The target is a bacterial transcriptional regulator, and the sequence may be only one domain of it.

Target sequence: MTTAPQACERLLRPADVMRLLGIKKTKLYSCIKSGRIPEPQRLTSRSVCWPESSIKAIVEDIKTGQLVL

Starting binder, an antibody Fv (VH, then VL, each numbered sequentially from 1): VH: QVQLQQSGPGLVKPSQTLSLTCGISGDSISDTSAAWNWLRQSPSRGLEWLGRTFYHSKWQNDYAVSMKSRITINPDTSRNQFSLQLNSVTPEDTAVYYCARIRFILDENSPPLQVVWGRGTLVTVSS VL: QSVLTQPPSASGTPGQRVTISCSGSSSNIRIHNVNWYQQVPGKPPKLLIYYNNQRPSGVSDRFSGSKSGTSASLAISGLQSEDEADYYCEATVASTGDTVFGGGTKLTVL

Backbone model:
């Protein structure tokens, strides 16, 4: 049985997501609006984020050709 | 406050086109913070999202995969309304049809999610 | 069959706590947020919970939501007769961007 704690879920800021996907803010918003990227969760009153696992799943779908941004 | 007014015939014959219109008051259809959706509800299939239109750099349309071959949603900026056309209807398309305004959440400046529904229009597909 | 699976019915007595499940998959609930709608007969659905656990203005704190893995749950505490309604979960399918709903749960207050 795996007893090691799952590594803490890394939270990615908009800049991190844009860098990882190679897109700018206009495209990020377009993708959020189309459902290709999930809407962010509020992290603080002044910030939003995504779980890294969600963004990694998107990257995998792009790599397999199942998703085009 | 935003309100949606639906109109269109309540009876459509099989194989014809179902056409509905949703008028908008209290907001502009060109409001980039929102999407303009059509949904329907029937006892056999429950709630179904059909598609939407929204403006982001240009007019965008998203249609449910199951509906893509038969559906068109058009914005009408001059009348501040949007329409649904569903081609080749069968009795399985009998449902209450709703339009809805759903705001996007994009960043830290986005307000809480709001969903405004029209009252619904029963459309019966029958000979 | 719905992409999101809900029990077709649930029941409870006044004052009790009821939960309604919503089962999805890695293609939707794992990646995307879950919304919940309440529908009283003859009326359009009303947003009850958004983004897994957020309450819109005007929704009682007796309603709460949660998400874990590929599943979500709506909980109603202090059950009241007014809570008798249909409840739907909703999420986005990641690969297509489609909005999908659960089949709905009819809640009866005994």
């Amino acid at each position: 049985m795996t007893t090691a704690p799952q590594a803490c879920e890394r939270l990615l800021r908009p800049a991190d997501v844009m860098r990882l996907l190679g897109i700018k803010k206009t495209k990020l918003y377009s993708c959020i609006k189309s459902g290709r990227i999930p809407e962010p969760q509020r992290l603080t009153s002044r910030s939003v984020c995504w779980p890294e696992s969600s963004i990694k799943a998107i990257v995998e779908d792009i790599k397999t050709g199942q998703l085009v941004l | 406050q935003v309100q949606l007014q639906q109109s269109g015939p309540g009876l459509v014959k099989p194989s014809q086109t179902l056409s509905l219109t949703c008028g908008i008051s209290g907001d502009s259809i060109s409001d980039t913070s929102a999407a303009w959706n059509w949904l329907r509800q029937s006892p056999s299939r429950g709630l179904e999202w059909l598609g939407r239109t929204f403006y982001h750099s240009k007019w965008q349309n998203d249609y449910a995969v199951s509906m893509k071959s038969r559906i068109t949603i058009n914005p009408d900026t001059s009348r501040n309304q949007f329409s649904l056309q569903l081609n080749s209807v069968t009795p399985e398309d009998t449902a209450v049809y709703y339009c809805a305004r759903i705001r996007f959440i994009l960043d830290e400046n986005s307000p809480p999610l709001q969903v405004v529904w029209g009252r619904g229009t029963l459309v019966t597909v029958s000979s | 069959q719905s992409v999101l699976t809900q029990p077709p019915s649930a029941s409870g007595t006044p004052g009790q706590r009821v939960t309604i499940s919503c089962s999805g998959s890695s293609s939707n609930i794992r990646i995307h947020n879950v919304n919940w709608y309440q529908q009283v007969p003859g009326k359009p659905p009303k947003l009850l919970i958004y983004y897994n656990n957020q309450r819109p203005s005007g929704v009682s704190d007796r309603f709460s939501g949660s998400k874990s893995g590929t599943s979500a749950s709506l909980a109603i505490s202090g059950l009241q007769s007014e809570d008798e309604a249909d409840y739907y979960c909703e999420a986005t399918v990641a690969s297509t961007g489609d909005t999908v709903f659960g089949g709905g749960t009819k809640l009866t207050v005994l």

Every structure and binding outcome described here was computed by a structure prediction model; none was measured.

The first candidate carried two VH mutations: serine in place of Arg52 and lysine in place of Asp107. In the baseline, Arg52 in CDR-H2 used its side chain to hydrogen-bond to the backbone of the target's Lys33, while Asp107 in CDR-H3 hydrogen-bonded to and packed against the target's Tyr29. With both introduced, the predicted verdict for binding was a large impairment, so the baseline stayed as it was. The model gave no trustworthy placement for either new residue. A fair inference is that serine was too short to replace arginine's reach, and that lysine reversed the charge beside Tyr29, but the pair can't be separated.

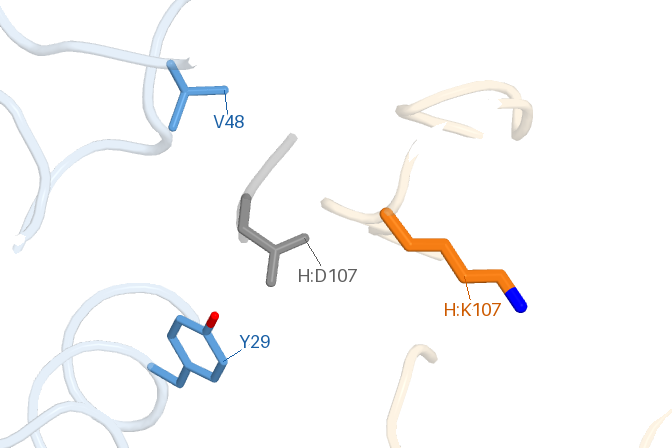
Lysine in place of VH Asp107 (old side chain gray, new one orange, target residues blue), laid onto the earlier design's pose near target Tyr29 and Val48. The close-ups each come from a single predicted structure, whose polar contacts are dashed; the text counts only contacts that most of the models share.

Next came aspartate in place of VH Arg52, together with glutamine in place of VH Glu108. Arg52 had the same Lys33 backbone contact as before. Glu108, in CDR-H3, made a backbone hydrogen bond to the target's Arg42, and its side chain lay against Arg46 and Ser47. Carrying both mutations, the binder was predicted to attach far less firmly, and the baseline was kept. Again there was no reliable pose to read. Glutamine is close to glutamate in size but uncharged, so a weaker attraction to the target's arginines may have contributed, as may the loss of Arg52's long side chain.

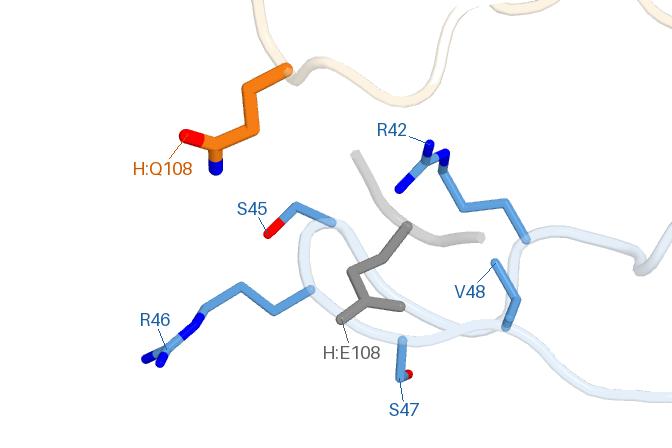
Glutamine in place of VH Glu108, laid onto the earlier design's pose, with target Arg42, Ser45, Arg46, Ser47 and Val48.

The third candidate had a single mutation, tyrosine in place of VH His56. This CDR-H2 histidine packed against the target's Ser30 and Lys33 and hydrogen-bonded to Lys33. Relative to the baseline, the predicted affinity was lowered, and the histidine stayed. Tyr56 turned to the target's Thr26 and Tyr29 instead. Arg52 switched its hydrogen bond from the backbone of Lys33 to that of Ser34, and VH Ala34 gained a backbone hydrogen bond to Lys33. Those gains evidently didn't compensate; the likely cost was the polar side-chain contact with Lys33.

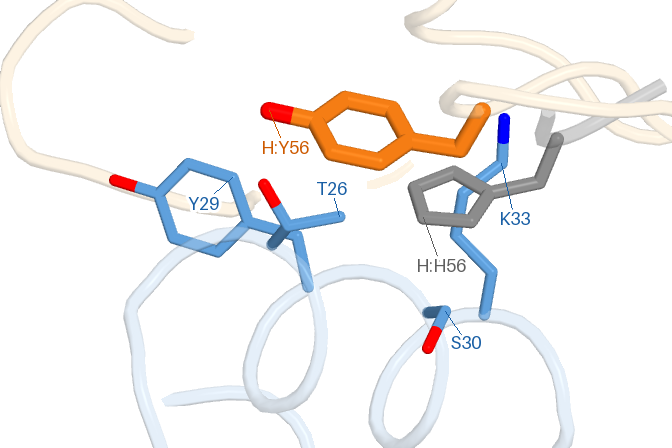
Tyrosine in place of VH His56, with target Thr26, Tyr29, Ser30 and Lys33.

Then tyrosine was tried in place of VH Asp107, along with leucine in place of VL Gly97. Asp107 still had its hydrogen bond to the target's Tyr29, and Gly97, in CDR-L3, only grazed the target's Ser34. With this pair introduced, the predicted verdict was impairment, and neither mutation was carried forward. Tyr107 still stacked up against Tyr29 but no longer hydrogen-bonded to it, while Leu97 settled against Gly35 and Arg36. Glu108 also lost its packing on Arg46. Losing the acid at 107 is a plausible cause, though Leu97 may share the blame.

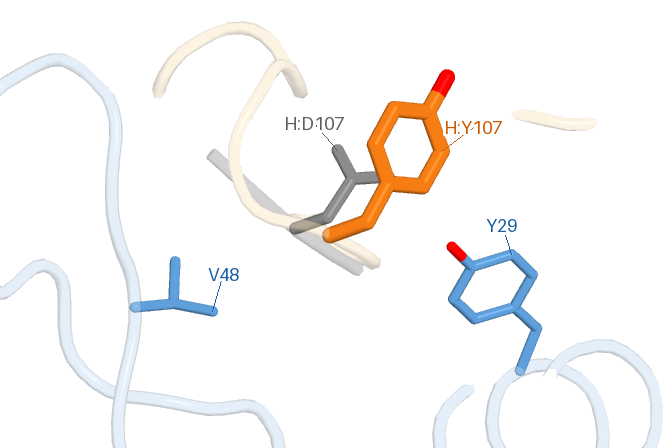
Tyrosine in place of VH Asp107, with target Tyr29 and Val48.

Valine in place of VH Phe104 was tested alone. Phe104 sits in CDR-H3 and lay against the target's Lys33. Carrying valine there, the binder was predicted to attach far less firmly, so phenylalanine stayed. The model offered no dependable pose for Val104. Since this was the only mutation, the drop belongs to it, and the probable reason is the loss of a large aromatic surface next to Lys33.

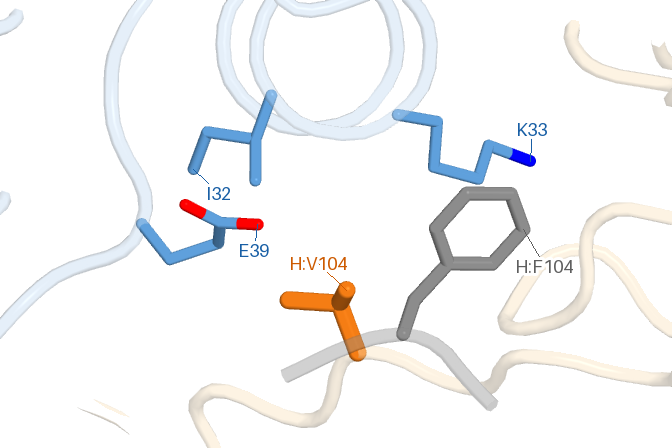
Valine in place of VH Phe104, with target Ile32, Lys33 and Glu39.

The same position came up again with isoleucine in place of VH Phe104, now paired with phenylalanine in place of VL Ile31. That VL residue, in CDR-L1, packed against the target's Pro38 and Ala57. Relative to the baseline, this binder's predicted affinity was lowered, and both original residues were kept. The whole pose shifted: Ile104 ended up against Leu43 and Cys49, Phe31 had no lasting contact with the target, and Arg52 lost its hydrogen bond to Lys33. Isoleucine, like valine, lacks an aromatic ring, which may be why Lys33 was no longer covered, but the VL change could also have moved the pose.

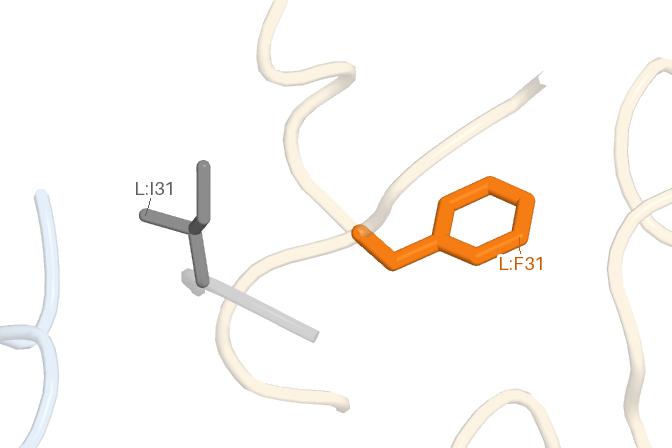
Phenylalanine in place of VL Ile31, with the old binder laid onto the new pose and no target residue close enough to be drawn.

Valine in place of VH Leu106 was a gentler swap. Leu106, in CDR-H3, nestled against the target's Tyr29, Ile32 and Lys33. With valine introduced, the predicted verdict was essentially no change, and the baseline kept its leucine. Val106 touched the same three residues, while neighboring Ile105 lost its packing on the target's Glu39. Valine is only slightly smaller and just as greasy, which probably explains the tie.

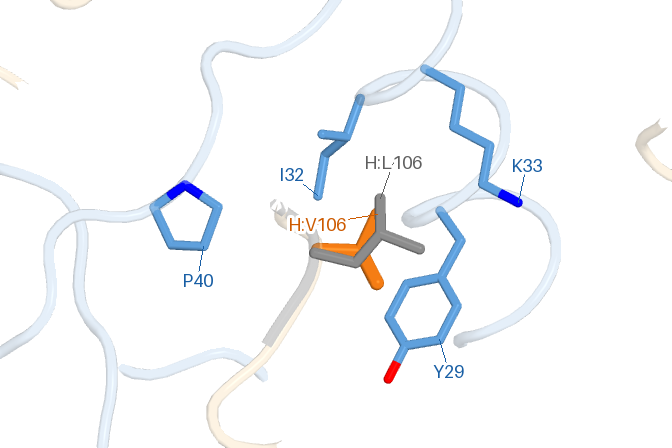
Valine in place of VH Leu106, with target Tyr29, Ile32, Lys33 and Pro40.

The next candidate combined glutamine in place of VH His56 with phenylalanine in place of VL His32. VH His56 had its Ser30 and Lys33 contacts; VL His32, in CDR-L1, hydrogen-bonded to the backbone of the target's Gly35 and packed on Gly35 and Pro38. Carrying both, the binder was predicted to attach more firmly, and this pair became the new baseline. Gln56 kept the hydrogen bond to Lys33 and also reached Thr26 and Tyr29. Phe32 gave up its hydrogen bond but added Ile37 to its packing. A polar side chain facing Lys33 and a greasy one facing Ile37 and Pro38 both make sense, but the gain can't be divided between them.

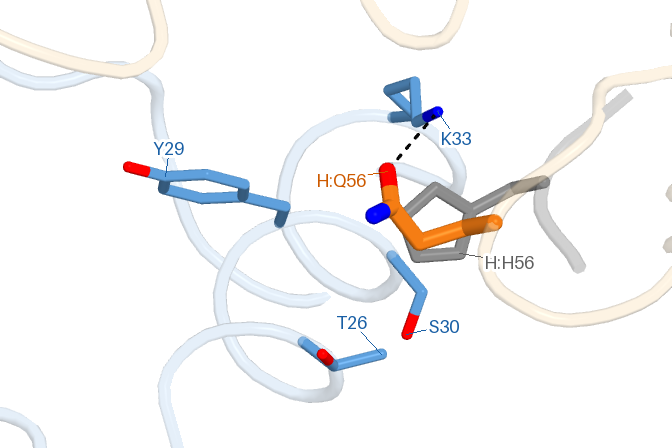
Glutamine in place of VH His56, with target Thr26, Tyr29, Ser30 and Lys33.

On that baseline, phenylalanine replaced VH Leu113 and tyrosine replaced VL Phe32. Leu113, late in CDR-H3, merely brushed the target's Glu39, while Phe32 covered Gly35, Ile37 and Pro38. Relative to the baseline, the predicted affinity was lowered, and neither mutation was kept. Tyr32 held the same packing and even regained a hydrogen bond to the Gly35 backbone, whereas Phe113 found no lasting contact. Elsewhere, Asp107 lost its hydrogen bond to Tyr29 and Glu108 its backbone hydrogen bond to Arg42. Those losses fit the drop, but they don't show which mutation caused it.

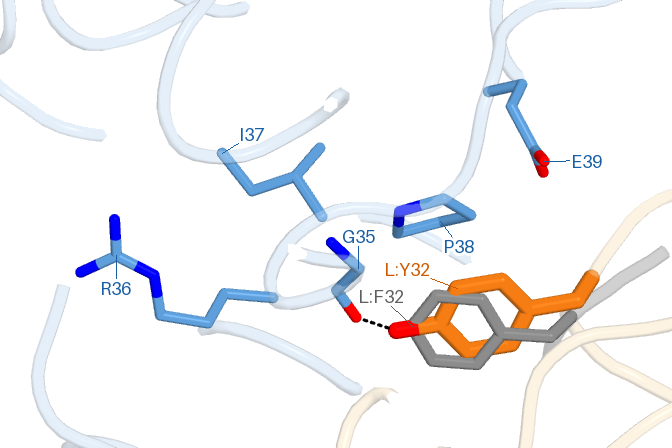
Tyrosine in place of VL Phe32, with target Gly35, Arg36, Ile37, Pro38 and Glu39.

Tyrosine then took the place of VH Arg52, with tryptophan in place of VL Gly97. In this baseline Arg52 hydrogen-bonded to the backbone of the target's Ser34 and packed on that residue; Gly97 just skimmed Ser34 and Gly35. With the two introduced, the predicted verdict was a large impairment, and the baseline was unchanged. No reliable pose came back for either residue. Tyrosine lacks arginine's positive charge, and tryptophan is very bulky where glycine had been, so either could plausibly have done the damage.

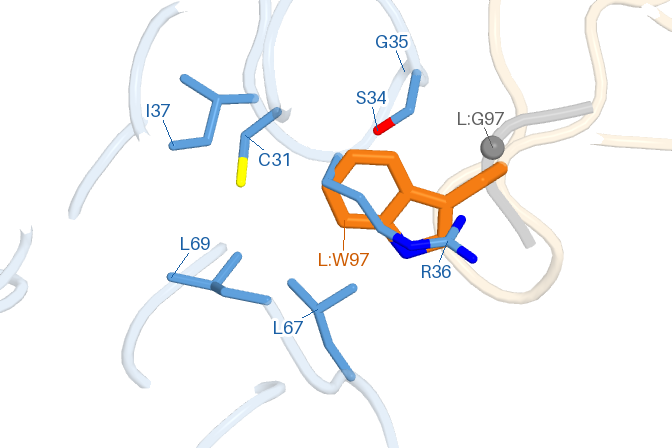
Tryptophan in place of VL Gly97, laid onto the earlier design's pose, with target Cys31, Ser34, Gly35, Arg36, Ile37, Leu67 and Leu69.

Another double followed, with glutamate in place of VH Arg52 and tyrosine in place of VH Phe104. Arg52 held its Ser34 contacts, and Phe104 packed on the target's Lys33 and Glu39. Carrying this pair, the binder was predicted to attach far less firmly, and it was dropped. The pose was again too uncertain to interpret. Glutamate reverses the charge at 52, and tyrosine puts a polar hydroxyl on a greasy ring at 104; the first is the more drastic change, but the trial doesn't isolate it.

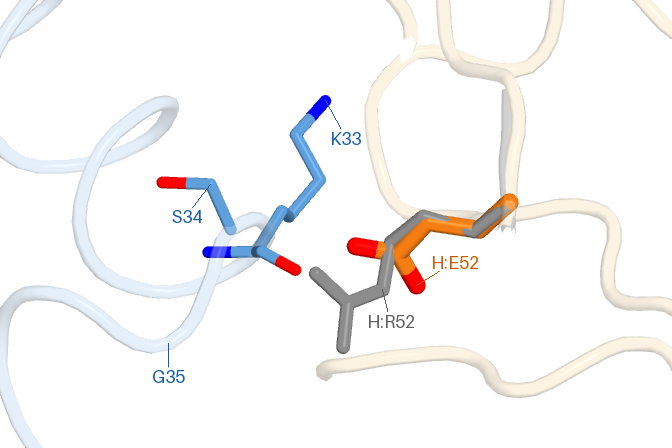
Glutamate in place of VH Arg52, laid onto the earlier design's pose, with target Lys33, Ser34 and Gly35.

The next VH pair was valine in place of Ala34 and tyrosine in place of Leu113. Ala34, in CDR-H1, grazed the target's Lys33, and Leu113 grazed Glu39. Relative to the baseline, the predicted affinity was raised, and both mutations were carried forward. Yet Val34 and Tyr113 made the same glancing contacts as the residues they replaced. The contacts don't explain the gain, or say which mutation supplied it.

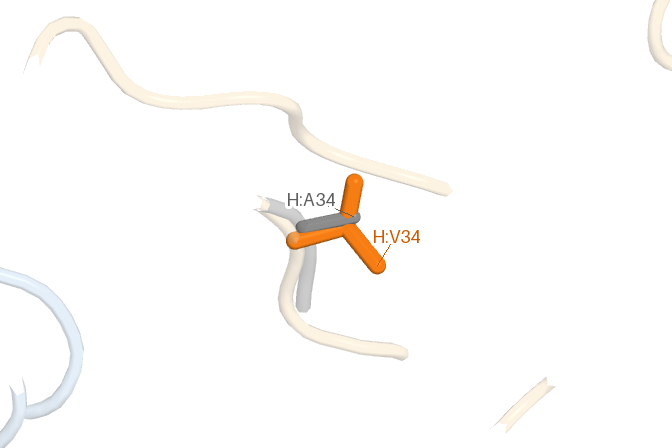
Valine in place of VH Ala34, with no target residue close enough to be drawn.

Asparagine in place of VH Asp31 was then combined with glutamate in place of VH Gln56. Asp31, in CDR-H1, had no lasting target contact; Gln56 packed on Tyr29, Ser30 and Lys33 and hydrogen-bonded to Lys33. With both introduced, the predicted verdict was roughly no change, so the baseline stood. Glu56 kept the same packing and exchanged the hydrogen bond for a salt bridge with Lys33. Both side chains can satisfy a lysine, which may be why the charge brought no visible advantage.

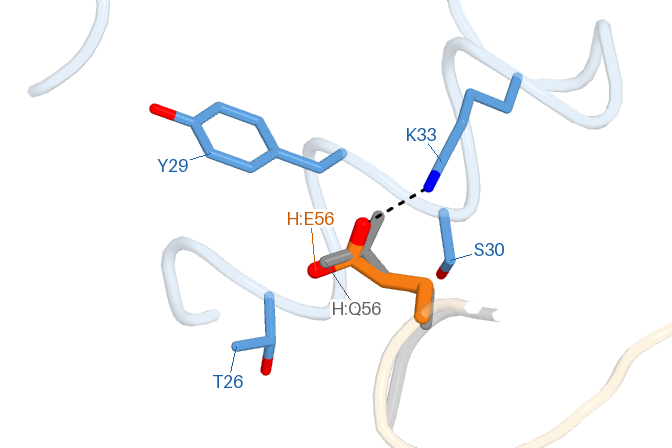
Glutamate in place of VH Gln56, with target Thr26, Tyr29, Ser30 and Lys33.

A lone VL mutation came next, arginine in place of Ala94. This CDR-L3 alanine scarcely reached the target's Asp61. Carrying arginine, the binder was predicted to attach more firmly, and Arg94 joined the baseline. The new side chain formed a salt bridge with Asp61, hydrogen-bonded to the backbone of Ala57 and packed on both residues. With nothing else changed, the gain belongs to this mutation, most likely through pairing opposite charges where alanine had offered little.

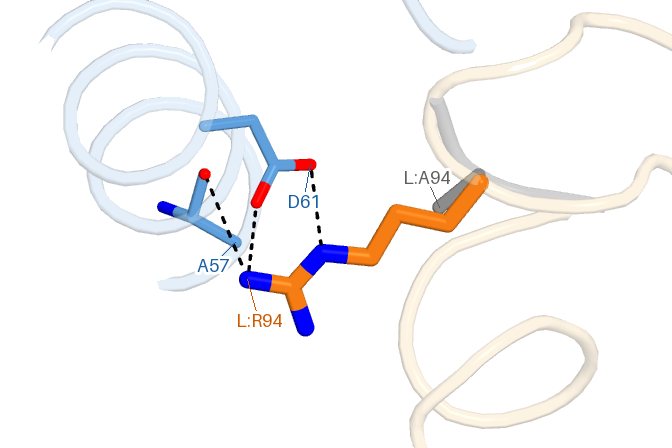
Arginine in place of VL Ala94, with target Ala57 and Asp61.

Serine in place of VH Phe54 was tried by itself. This CDR-H2 phenylalanine packed on the target's Ser30, Lys33 and Ser34. Relative to the baseline, the predicted affinity was neither raised nor lowered to any clear degree, and phenylalanine was retained. Ser54 kept only the Lys33 contact, but Gln56 reached Thr26 and VH Gln60 gained a hydrogen bond to the backbone of Ser30. Those new polar contacts may have offset the lost aromatic surface.

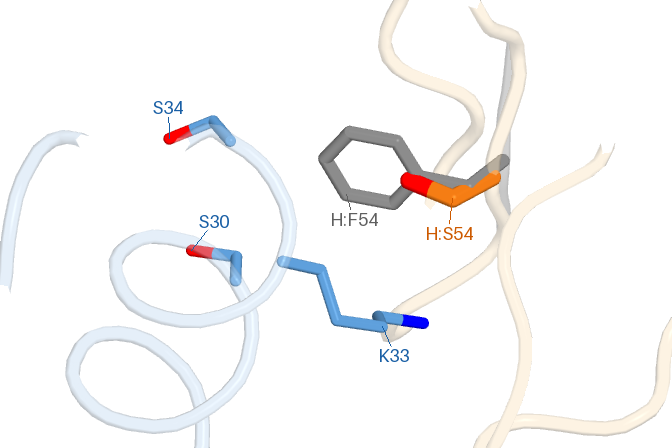
Serine in place of VH Phe54, with target Ser30, Lys33 and Ser34.

That serine returned in place of VH Phe54, this time with leucine in place of VL Asn33. Phe54 had the contacts just described, and Asn33, in CDR-L1, hydrogen-bonded to the target's Gln41. With the pair introduced, the predicted verdict was impairment, and the baseline kept both residues. Leu33 packed on Glu39 without the hydrogen bond to Gln41, and VL Ile31 lost its packing on Ser54 and Ala57. Because Ser54 alone had been about neutral, the drop points to Leu33, probably because a greasy side chain can't hydrogen-bond with Gln41.

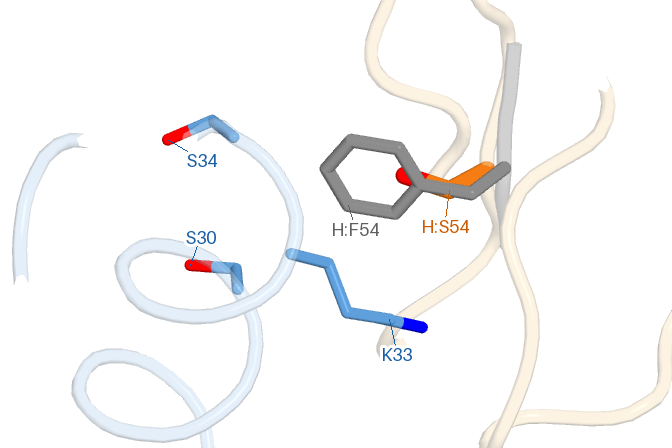
Serine in place of VH Phe54, in the candidate that also carried leucine at VL 33, with target Ser30, Lys33 and Ser34.

Finally, proline replaced VH Ile105 and also replaced VL Arg94. Ile105, in CDR-H3, only skirted the target's Glu39, Pro40 and Arg42, while Arg94 held Asp61 and Ala57. Carrying both prolines, the binder was predicted to attach far less firmly, and the baseline stayed put. Pro94 lost the salt bridge and hydrogen bond and lightly touched Gly35, Arg36 and Leu67 instead. Asp107 also lost its packing on Tyr29. Losing the charged Arg94 side chain is a likely contributor, but Pro105 may have added to the harm.

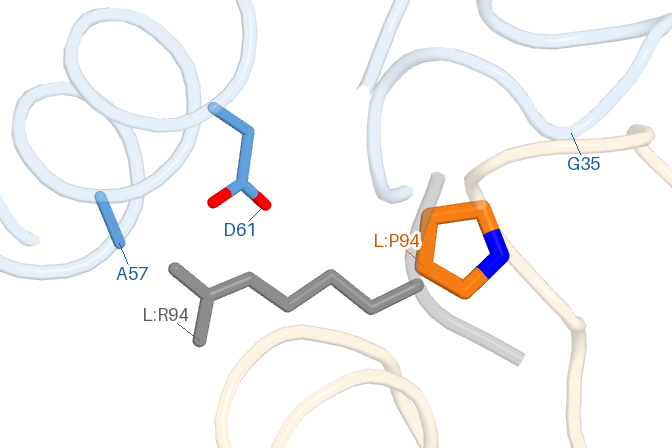
Proline in place of VL Arg94, with target Gly35, Ala57 and Asp61.

The best design overall was therefore the baseline reached with VL Arg94. It carried Val34, Gln56 and Tyr113 in VH, plus Phe32 and Arg94 in VL, and was predicted to bind far better than the starting Fv.

Final binder, VH then VL: VH: QVQLQQSGPGLVKPSQTLSLTCGISGDSISDTSVAWNWLRQSPSRGLEWLGRTFYQSKWQNDYAVSMKSRITINPDTSRNQFSLQLNSVTPEDTAVYYCARIRFILDENSPPYQVVWGRGTLVTVSS VL: QSVLTQPPSASGTPGQRVTISCSGSSSNIRIFNVNWYQQVPGKPPKLLIYYNNQRPSGVSDRFSGSKSGTSASLAISGLQSEDEADYYCEATVRSTGDTVFGGGTKLTVL

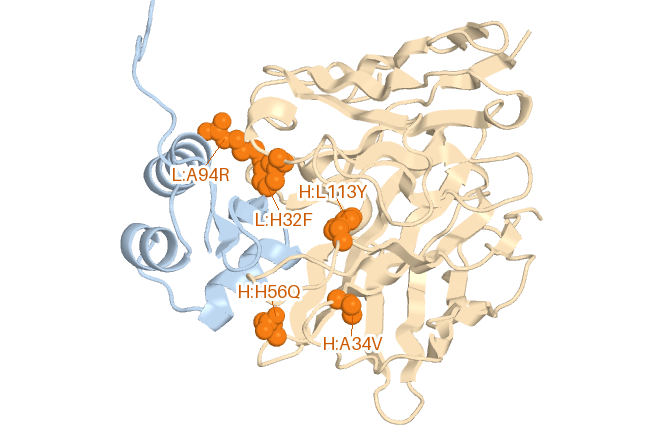
The whole final complex, with the target pale blue, the binder pale orange, and the side chains that differ from the start shown as orange spheres.

So what does this target seem to want? Around Lys33 and Ser34, the predictions favor keeping arginine at VH 52: serine, aspartate, tyrosine and glutamate all came with large predicted losses, though always alongside another mutation. They also favor phenylalanine at VH 104, where valine alone was very costly and isoleucine and tyrosine fared poorly in pairs. VH 56 suits a polar side chain that can engage Lys33; glutamine and glutamate looked similar, and tyrosine was worse. VH 54 is more forgiving, since serine was about as good as phenylalanine.

In CDR-H3, a greasy residue at 106 covers Tyr29 and Ile32, and valine does nearly as well as leucine. An acid at 107 looks worth keeping for Tyr29, and probably glutamate at 108 near Arg46, though those mutations were never tested alone.

On the VL side, the clearest lesson is arginine at 94, facing Asp61. Asparagine at 33 is favored for Gln41, and phenylalanine at 32 fits against Ile37 and Pro38, with less certainty about its edge over tyrosine. The predictions advise against bulk at Gly97 and against proline at VH 105 or VL 94, with the caveat that those changes were tested only in combination. Valine at VH 34 and tyrosine at VH 113 are worth keeping as a pair, even though their contacts don't show why.